Side-chain replacements in an antibody Fv against a Flavobacteriaceae RNA-binding protein

The starting design is an antibody Fv modelled against an RNA-binding protein from unclassified Flavobacteriaceae.

Target sequence, possibly one domain of the protein: MRIDQFLWNIRYFKSRSQSTNACKKGKIKLNNKIIKPSKEIGIGEIIEIRKKQNNFKIKISDIPKKRVGPKISNLYFEDLTDYSILKKNQMINISKKIERNEKGRPTKKQRREIDNFLN

Starting design: VH: QVQLVQSGAEVKKPGASVKVSCKASGYTFTTSDISWVRQAPGQGIEWMGWILPNSDYTNYAQKVQGRVTMTTDRSTSTAYMDLRSLRSDDTAVYYCARGLNTTPTTSDNPTRKEVWGQGTTVTVSS VL: DVVMTQSPLSLPVTLGQPASISCRSSQSLVTSMGANAVNWFQQRPGQSPRRLIYKLDYRDSGVPDRFSGSGSGTDFTLKISRVEAEDVGFYYCMQSLGERYTFGGGTKVEIK

Predicted starting complex, target first:
């Protein structure tokens, strides 16, 4: 299976085009190497995904035949992401948005994000 | 069919090293992670680290970082755990396990199920 | 590293009755895709450990349906709906968030 199809099949991207474009823009690595969208993947291989400011890392557990439902998508890979780095970035971004608000008052969304971080 | 067979018991002195082997059979060795876990006498289970045989990608528990090296030999389908600078509190049964970092999503492939070795007793004493 | 705290340490149970084991993590185990990275293991006397539950509430192959996992974020529970004699042994939670795993301290289940 092509890597761009795999990432779409497991719902890592909302569309096949977004998955293909992420590969073309060098945002996707397979076993620490930037690859073409057509690169074939195998079980046990590691995919690194750059999304916006964050780096995600997954290991392939199984290869689906088609795009899977959201409830089972997480069963096809193991998540190896360093969440300590992601959580620090999230708090930095929330703090910057709060500082820009007139009273430093968080929005409902920002408060939910802070609550998720603290829990 | 799927088996992990470990090397025999070892007695070591403080400051020595030990290398435990874990020979896999009944599946394609490069398709799954191998984890190493230990259990001190009368105590719980402690995760030590894991290795991917296809790339030699490794991760170690912080407590043993710098003293442990995990390797594989693909030609013999064997994983190794080398623990250096042994202390008395390293006395434990050491297990290898396949698939602790692998979701058994499809059950269509029984060779991807979790499998444990029989354990290797390592005794560290003066 | 993430600390996993189990309670109780010892759980005497009556055959046919329910049992419940708690596990708390020092940080959230929710992944970017919304999964809870918690697993449950059984170790019967004199045996290697065996995985029962992975990713919060999925039973591993061959695990009886009397075992169930629940919880979210930092608080997790393993339930045995009707304890059987073969359920005697130690139970461990394990966090699998990211690349470094941590077991809980264990809970001994024994029949009264």
């Amino acid at each position: 299976m092509r890597i761009d199809q795999f990432l779409w099949n497991i719902r890592y991207f909302k569309s096949r085009s977004q998955s293909t474009n992420a590969c073309k823009k060098g945002k996707i690595k397979l076993n620490n190497k930037i690859i073409k969208p057509s690169k074939e993947i195998g079980i046990g291989e590691i995919i690194e995904i750059r999304k916006k400011q964050n780096n995600f890392k997954i290991k392939i557990s199984d290869i689906p035949k088609k795009r899977v439902g959201p409830k089972i998508s997480n069963l096809y890979f193991e998540d190896l992401t360093d969440y300590s780095i992601l959580k620090k970035n999230q708090m930095i971004n929330i703090s910057k948005k709060i500082e820009r608000n007139e009273k430093g008052r968080p929005t409902k969304k920002q408060r939910r994000e802070i609550d998720n971080f603290l829990n | 069919q799927v088996q992990l067979v470990q090397s025999g018991a070892e007695v070591k002195k403080p400051g020595a090293s030990v290398k435990v082997s874990c020979k896999a059979s009944g599946y394609t060795f490069t398709t799954s992670d191998i984890s190493w876990v230990r259990q001190a006498p009368g105590q719980g289970i402690e995760w030590m680290g894991w290795i991917l045989p296809n790339s030699d990608y490794t991760n170690y528990a912080q407590k043993v970082q710098g003293r442990v090296t995990m390797t594989t030999d693909r030609s013999t389908s064997t994983a190794y755990m080398d623990l250096r600078s042994l202390r008395s509190d390293d006395t434990a049964v050491y297990y290898c396990a396949r698939g602790l970092n692998t979701t058994p999503t499809t059950s269509d492939n029984p060779t991807r199920k979790e499998v444990w070795g029989q354990g290797t007793t390592v005794t560290v004493s003066s | 590293d993430v600390v996993m705290t189990q309670s109780p340490l010892s759980l005497p149970v009556t055959l046919g009755q329910p049992a419940s084991i708690s596990c708390r993590s020092s940080q959230s185990l929710v992944t970017s895709m919304g999964a809870n990275a918690v697993n449950w293991f059984q170790q019967r006397p004199g045996q290697s450990p065996r995985r029962l539950i992975y990713k919060l509430d999925y039973r591993d192959s061959g695990v009886p349906d009397r075992f169930s996992g629940s919880g979210s974020g930092t608080d997790f529970t393993l339930k045995i709906s009707r304890v059987e004699a073969e359920d005697v042994g130690f139970y461990y939670c394990m966090q699998s968030l990211g690349e470094r795993y941590t077991f809980g301290g264990g809970t001994k289940v024994e029949i009264k």

None of these binders was made or assayed; all structures and binding effects are predictions. Binder residues are marked HC (heavy chain) or LC (light chain), and unmarked residues belong to the target. Numbering runs sequentially along each chain.

At the start, HC D33 forms a salt bridge with target K59, which also lies against HC L52 and hydrogen-bonds to HC N101 and HC T102. HC W50 rests on L80. LC K55 pairs with E78 and bonds to the backbone of N74 and F77, while LC Y58 covers L75 and LC L97 meets Y83. Each design modifies the current lead, the best so far.

Problem: How does LC Y58F + LC Y101R compare with the start?

Solution: It is predicted to bind more tightly and becomes the current lead. LC R101 forms a salt bridge with E78, where the tyrosine had no steady contact. LC F58 stays on L75 but lacks the hydroxyl that bonded to the K71 backbone. The new charge pair plausibly outweighs that loss, though neither replacement is tested alone.

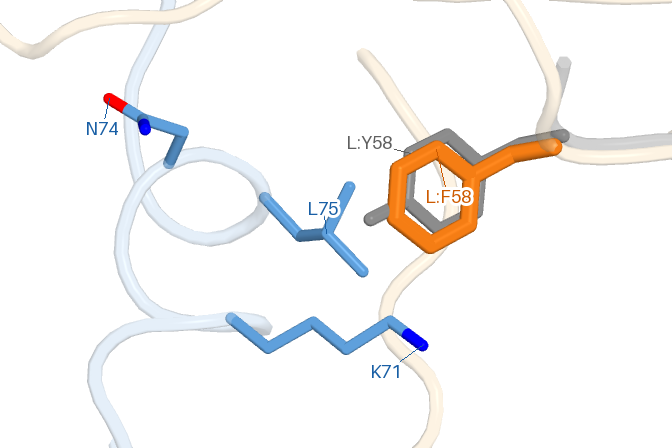
LC Y58F beside target K71, N74 and L75, with the old side chain gray, the new one orange and target residues blue. In every panel, a dashed line is a polar contact in that particular model; the text counts only contacts that most of the models share.

Problem: What happens with HC W50M + HC T102A?

Solution: This design scores far below the current lead. The tryptophan lay against K59 and L80, and the threonine offered K59 a hydroxyl that alanine lacks. Losing these may matter, but the model cannot place the variant reliably, so its contacts are unknown.

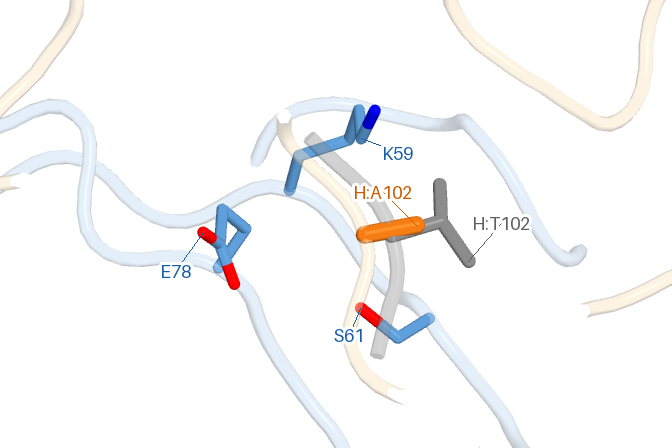
HC T102A near target K59, S61 and E78.

Problem: How does HC L52V + LC G34D fare?

Solution: The pair is predicted to impair binding and is dropped. The shorter HC V52 keeps K59 but no longer reaches I46, and the bond from HC T102 to K59 disappears. LC D34 adds a hydrogen bond to N74, apparently too little compensation.

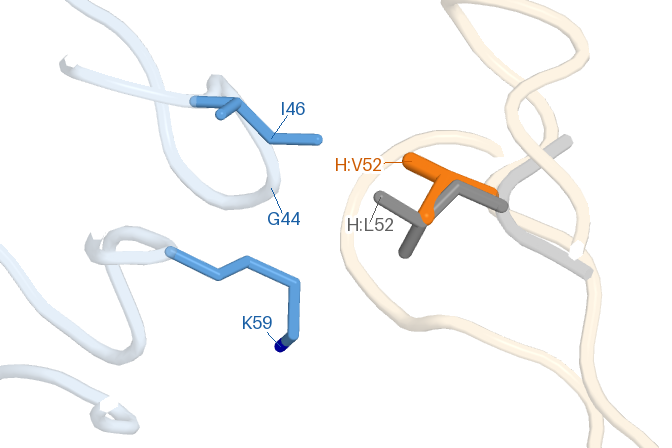
HC L52V with target G44, I46 and K59.

Problem: What is the effect of HC N54L + HC S55Q + HC S107T?

Solution: These replacements are expected to enhance affinity, and all are carried forward. In CDR-H2, HC L54 trades a bond to the G44 backbone for packing against E45. HC Q55, longer than the serine, takes over that bond, adds another to N31 and touches I46. HC T107 has no steady contact, so the broader CDR-H2 footprint is the likelier explanation.

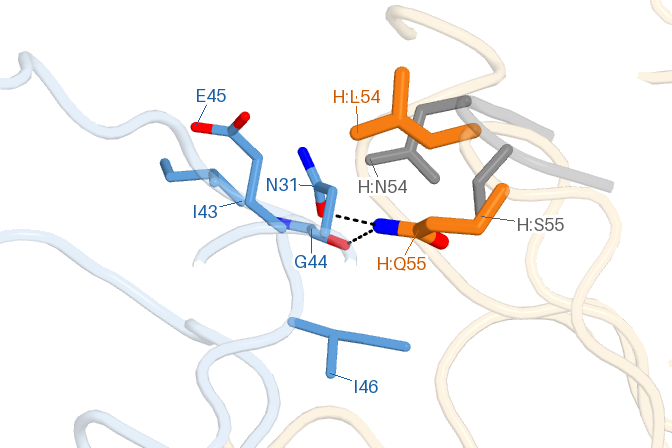
HC N54L + HC S55Q among target N31, G44, E45 and I46.

Problem: Where does HC L52D + HC T102G + LC E99D rank?

Solution: It scores far below the current lead. HC D52 exchanges hydrophobic packing for a salt bridge with K59, while HC G102 loses its bond to that lysine and bonds to E78 through its backbone. LC D99, a carbon shorter than glutamate, keeps L80 but loses the K57 salt bridge. HC Y57 also lets go of K57 and I46.

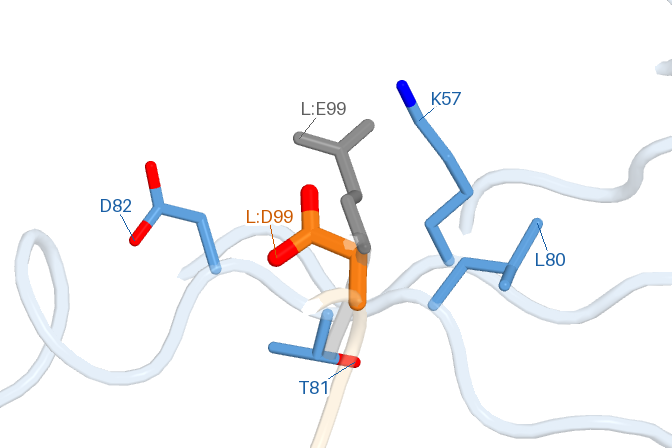
LC E99D near target K57, L80, T81 and D82.

Problem: What follows from LC G34L + LC F58Y + LC L97G?

Solution: The design is predicted to bind much more weakly and is set aside. LC L34 gains packing on N74, F77 and D79, and LC Y58 recovers the K71 backbone bond. However, LC G97 has no side chain to lay on Y83, and LC S32 leaves F56. The added contacts seem not to repay the lost aromatic packing.

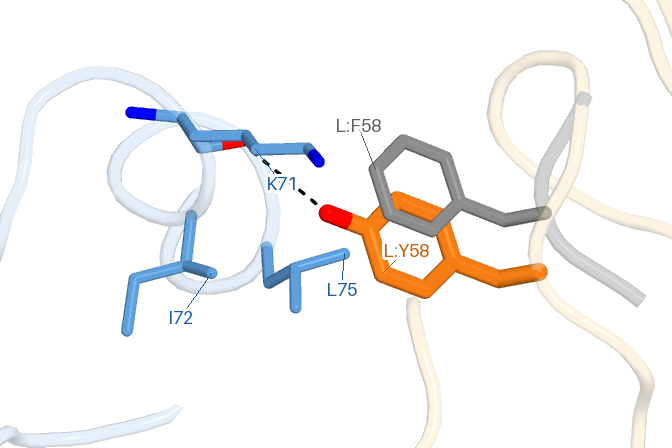
LC F58Y beside target K71, I72 and L75.

Problem: How does HC L54I + HC Y57I + HC T105S compare?

Solution: It is expected to reduce affinity, so the current lead stands. HC I54 only grazes E45, and HC I57 loses the tyrosine's bond to K57 and most of its contact with I46. HC S105 still bonds to D62 but, without threonine's methyl group, stops packing against D62, L75 and Y76. Shape evidently matters even among similar side chains.

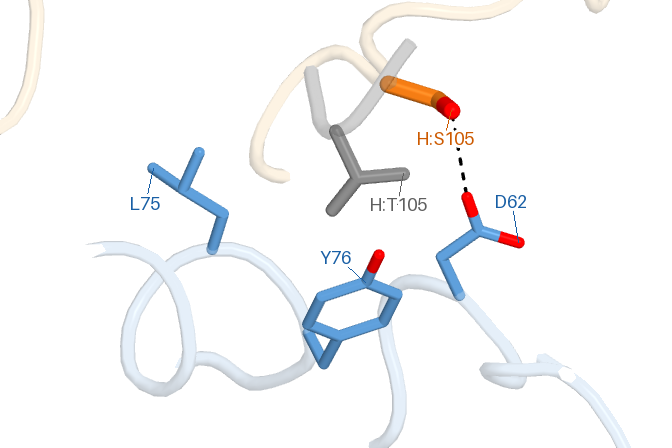
HC T105S with target D62, L75 and Y76.

Problem: What does LC S32D + LC Y54F + LC K55I do?

Solution: It is predicted to impair binding severely. LC D32 gains a salt bridge with K51 and a bond to Y12, and framework residue LC F54 settles onto L75. But LC I55 merely rests on N74, lacking the amino group that engaged E78 and the backbone of N74 and F77. That lost network is the likeliest cost.

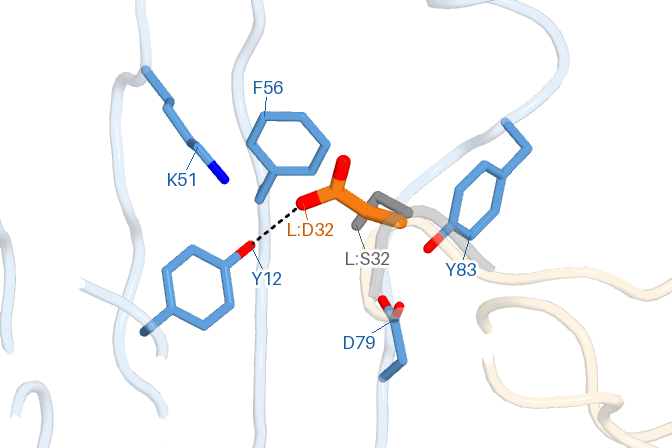
LC S32D among target Y12, K51, F56, D79 and Y83.

Problem: What is the result of HC D33S + LC F58I + LC L97G?

Solution: The design scores far below the current lead. HC S33 gives up the K59 salt bridge, and HC N101 and HC T102 lose their bonds to that lysine. LC I58 still covers L75, but LC G97 hardly reaches Y83. Both K59 and Y83 lose partners, and either could account for the drop.

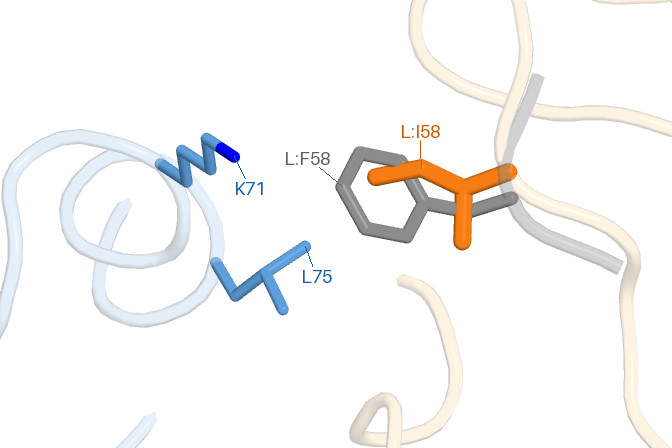
LC F58I next to target K71 and L75.

Problem: How does HC L52D + HC T102G fare on its own?

Solution: It is predicted to bind more weakly than the current lead. HC D52 again pairs with K59 at the expense of I46, while HC G102 and HC N101 lose their K59 bonds. The penalty is smaller than when LC E99D was included, which suggests that the longer glutamate is preferable there.

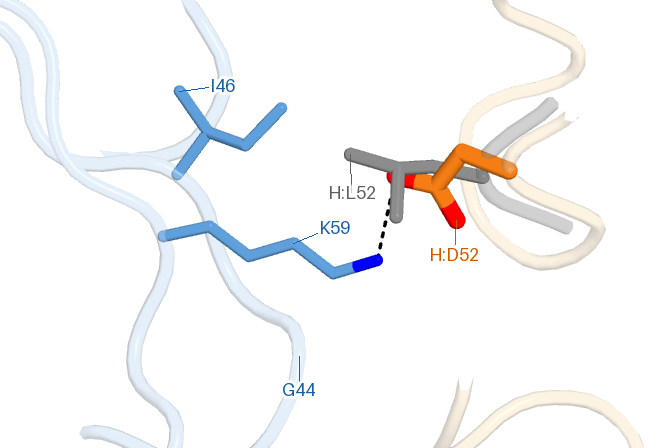
HC L52D with target G44, I46 and K59.

Problem: What comes of HC R112N + LC G34P + LC S96T?

Solution: This set is expected to reduce affinity sharply. HC N112 swaps the arginine's hold on S61 for a bond to D62, and LC T96 stays as peripheral as the serine. LC P34 makes no steady contact, and nearby LC S32 loses its F56 packing and its backbone bond to Y83. Proline may distort CDR-L1 where glycine allowed it to bend.

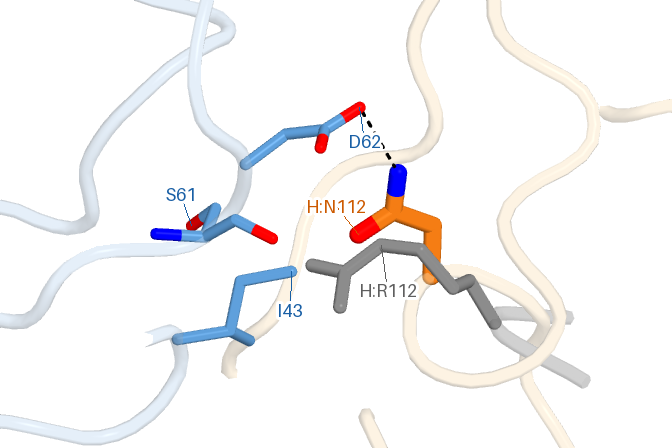
HC R112N near target I43, S61 and D62.

Problem: Where does HC D33L + HC L52D + HC K113R rank?

Solution: It scores above the current lead and takes its place. The partners of K59 exchange roles: HC L33 now packs against it and HC D52 supplies the salt bridge. The HC T30 backbone adds a bond to K59, while HC R113 has no steady contact. Earlier HC L52D designs kept HC D33 and removed HC T102, so the lysine may prefer an acid alongside a nonpolar neighbour, the threonine may matter, or both.

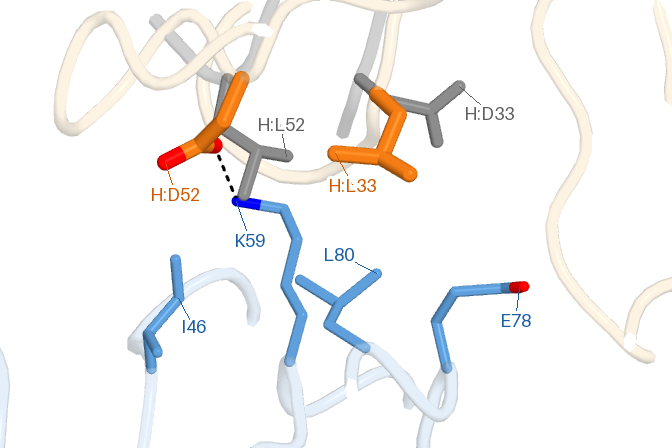
HC D33L + HC L52D with target I46, K59, E78 and L80.

Problem: What is the effect of HC L33F + HC N101E + LC A35G?

Solution: The design is predicted to bind far more weakly. HC F33 reaches L80 as well as K59, and HC E101 leaves L75 to pair with K59, but the HC D52 salt bridge and HC T30 bond vanish. LC G35 loses most of its N74 contact. Extra bulk and a competing acid may upset the arrangement around the lysine.

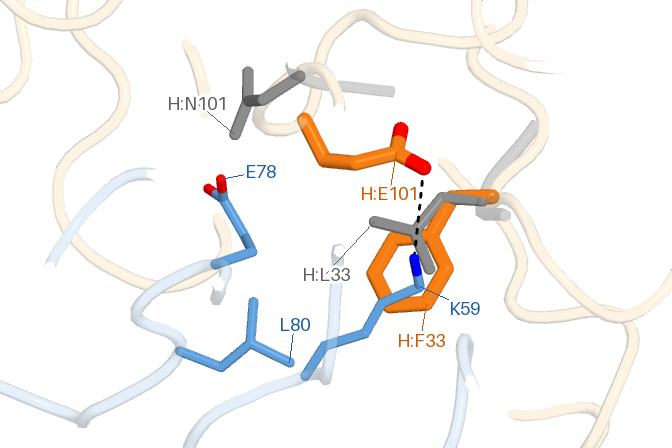
HC L33F + HC N101E near target K59, E78 and L80, with the old binder laid onto the new pose.

Problem: How does LC S32N + LC D57E + LC L97M compare?

Solution: It scores about level with the current lead, which is retained. LC N32 keeps F56 and bonds to Y12 instead of Y83, LC E57 loses the K71 salt bridge, and LC M97 covers Y83 as leucine did. These changes may be minor or may offset one another.

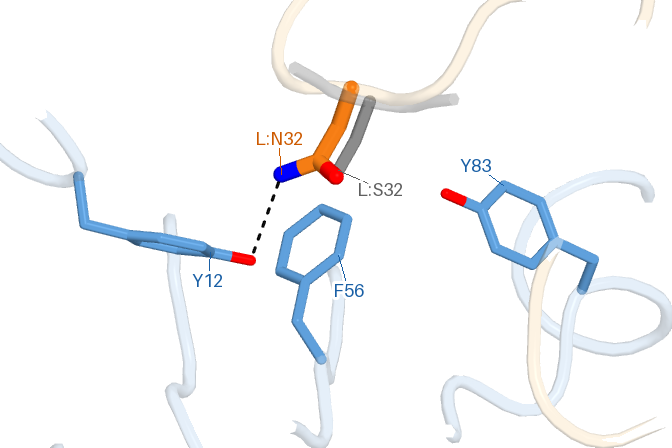
LC S32N beside target Y12, F56 and Y83.

Problem: What happens with HC Y57K + HC R112K + LC F58H?

Solution: It scores far below the current lead, and the pose shifts. HC K112 preserves the arginine's contacts with S61 and D62. HC K57, however, abandons I46 and puts a positive charge near target K57, while LC H58 loses the phenylalanine's packing on K71, I72 and L75. Repulsion and lost nonpolar contact are the probable causes.

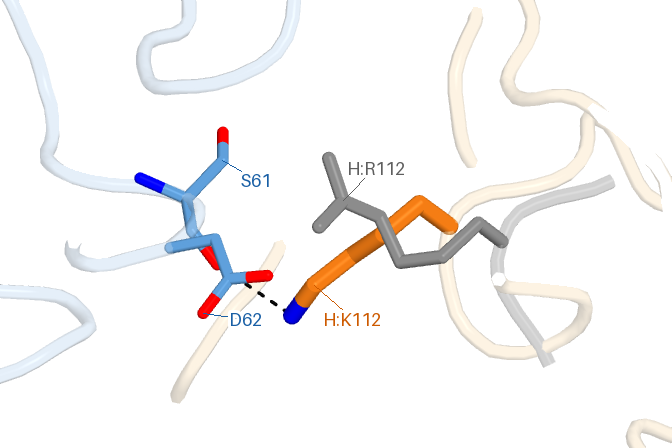
HC R112K near target S61 and D62, with the old binder laid onto the new pose.

The best design overall scores far above the start and carries HC D33L + HC L52D + HC N54L + HC S55Q + HC S107T + HC K113R + LC Y58F + LC Y101R.

Final sequence: VH: QVQLVQSGAEVKKPGASVKVSCKASGYTFTTSLISWVRQAPGQGIEWMGWIDPLQDYTNYAQKVQGRVTMTTDRSTSTAYMDLRSLRSDDTAVYYCARGLNTTPTTTDNPTRREVWGQGTTVTVSS VL: DVVMTQSPLSLPVTLGQPASISCRSSQSLVTSMGANAVNWFQQRPGQSPRRLIYKLDFRDSGVPDRFSGSGSGTDFTLKISRVEAEDVGFYYCMQSLGERRTFGGGTKVEIK

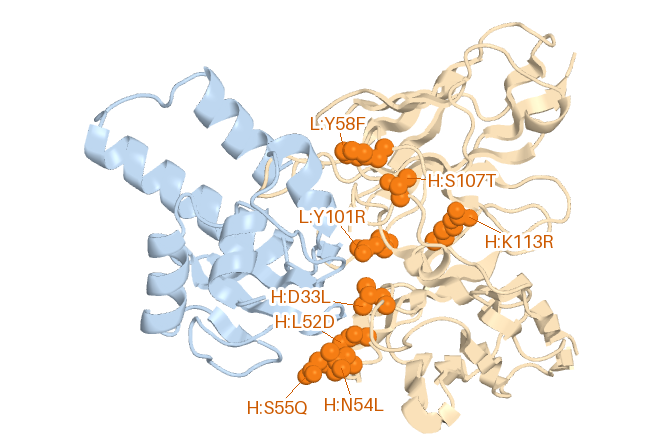
The final complex, with the target pale blue, the binder pale orange and side chains that differ from the start as orange spheres.

For this target, the predictions favor complementary charges supported by nonpolar packing, although grouped replacements leave individual contributions uncertain. Target K59 suits an acid at HC 52 beside a leucine at HC 33, with HC T102 retained. E78 suits a positive partner, supplied in the final design by LC R101, and the N74 and F77 backbone suits LC K55. Aromatic rings are favored at HC 50 over L80, HC 57 over I46 and LC 58 over L75, as is leucine or methionine at LC 97 against Y83.

The predictions disfavor designs that shrink HC 102, LC 97 or LC 99, put leucine, aspartate or proline at LC 34, make LC 55 nonpolar, crowd K59 with acids, or face target K57 with another lysine.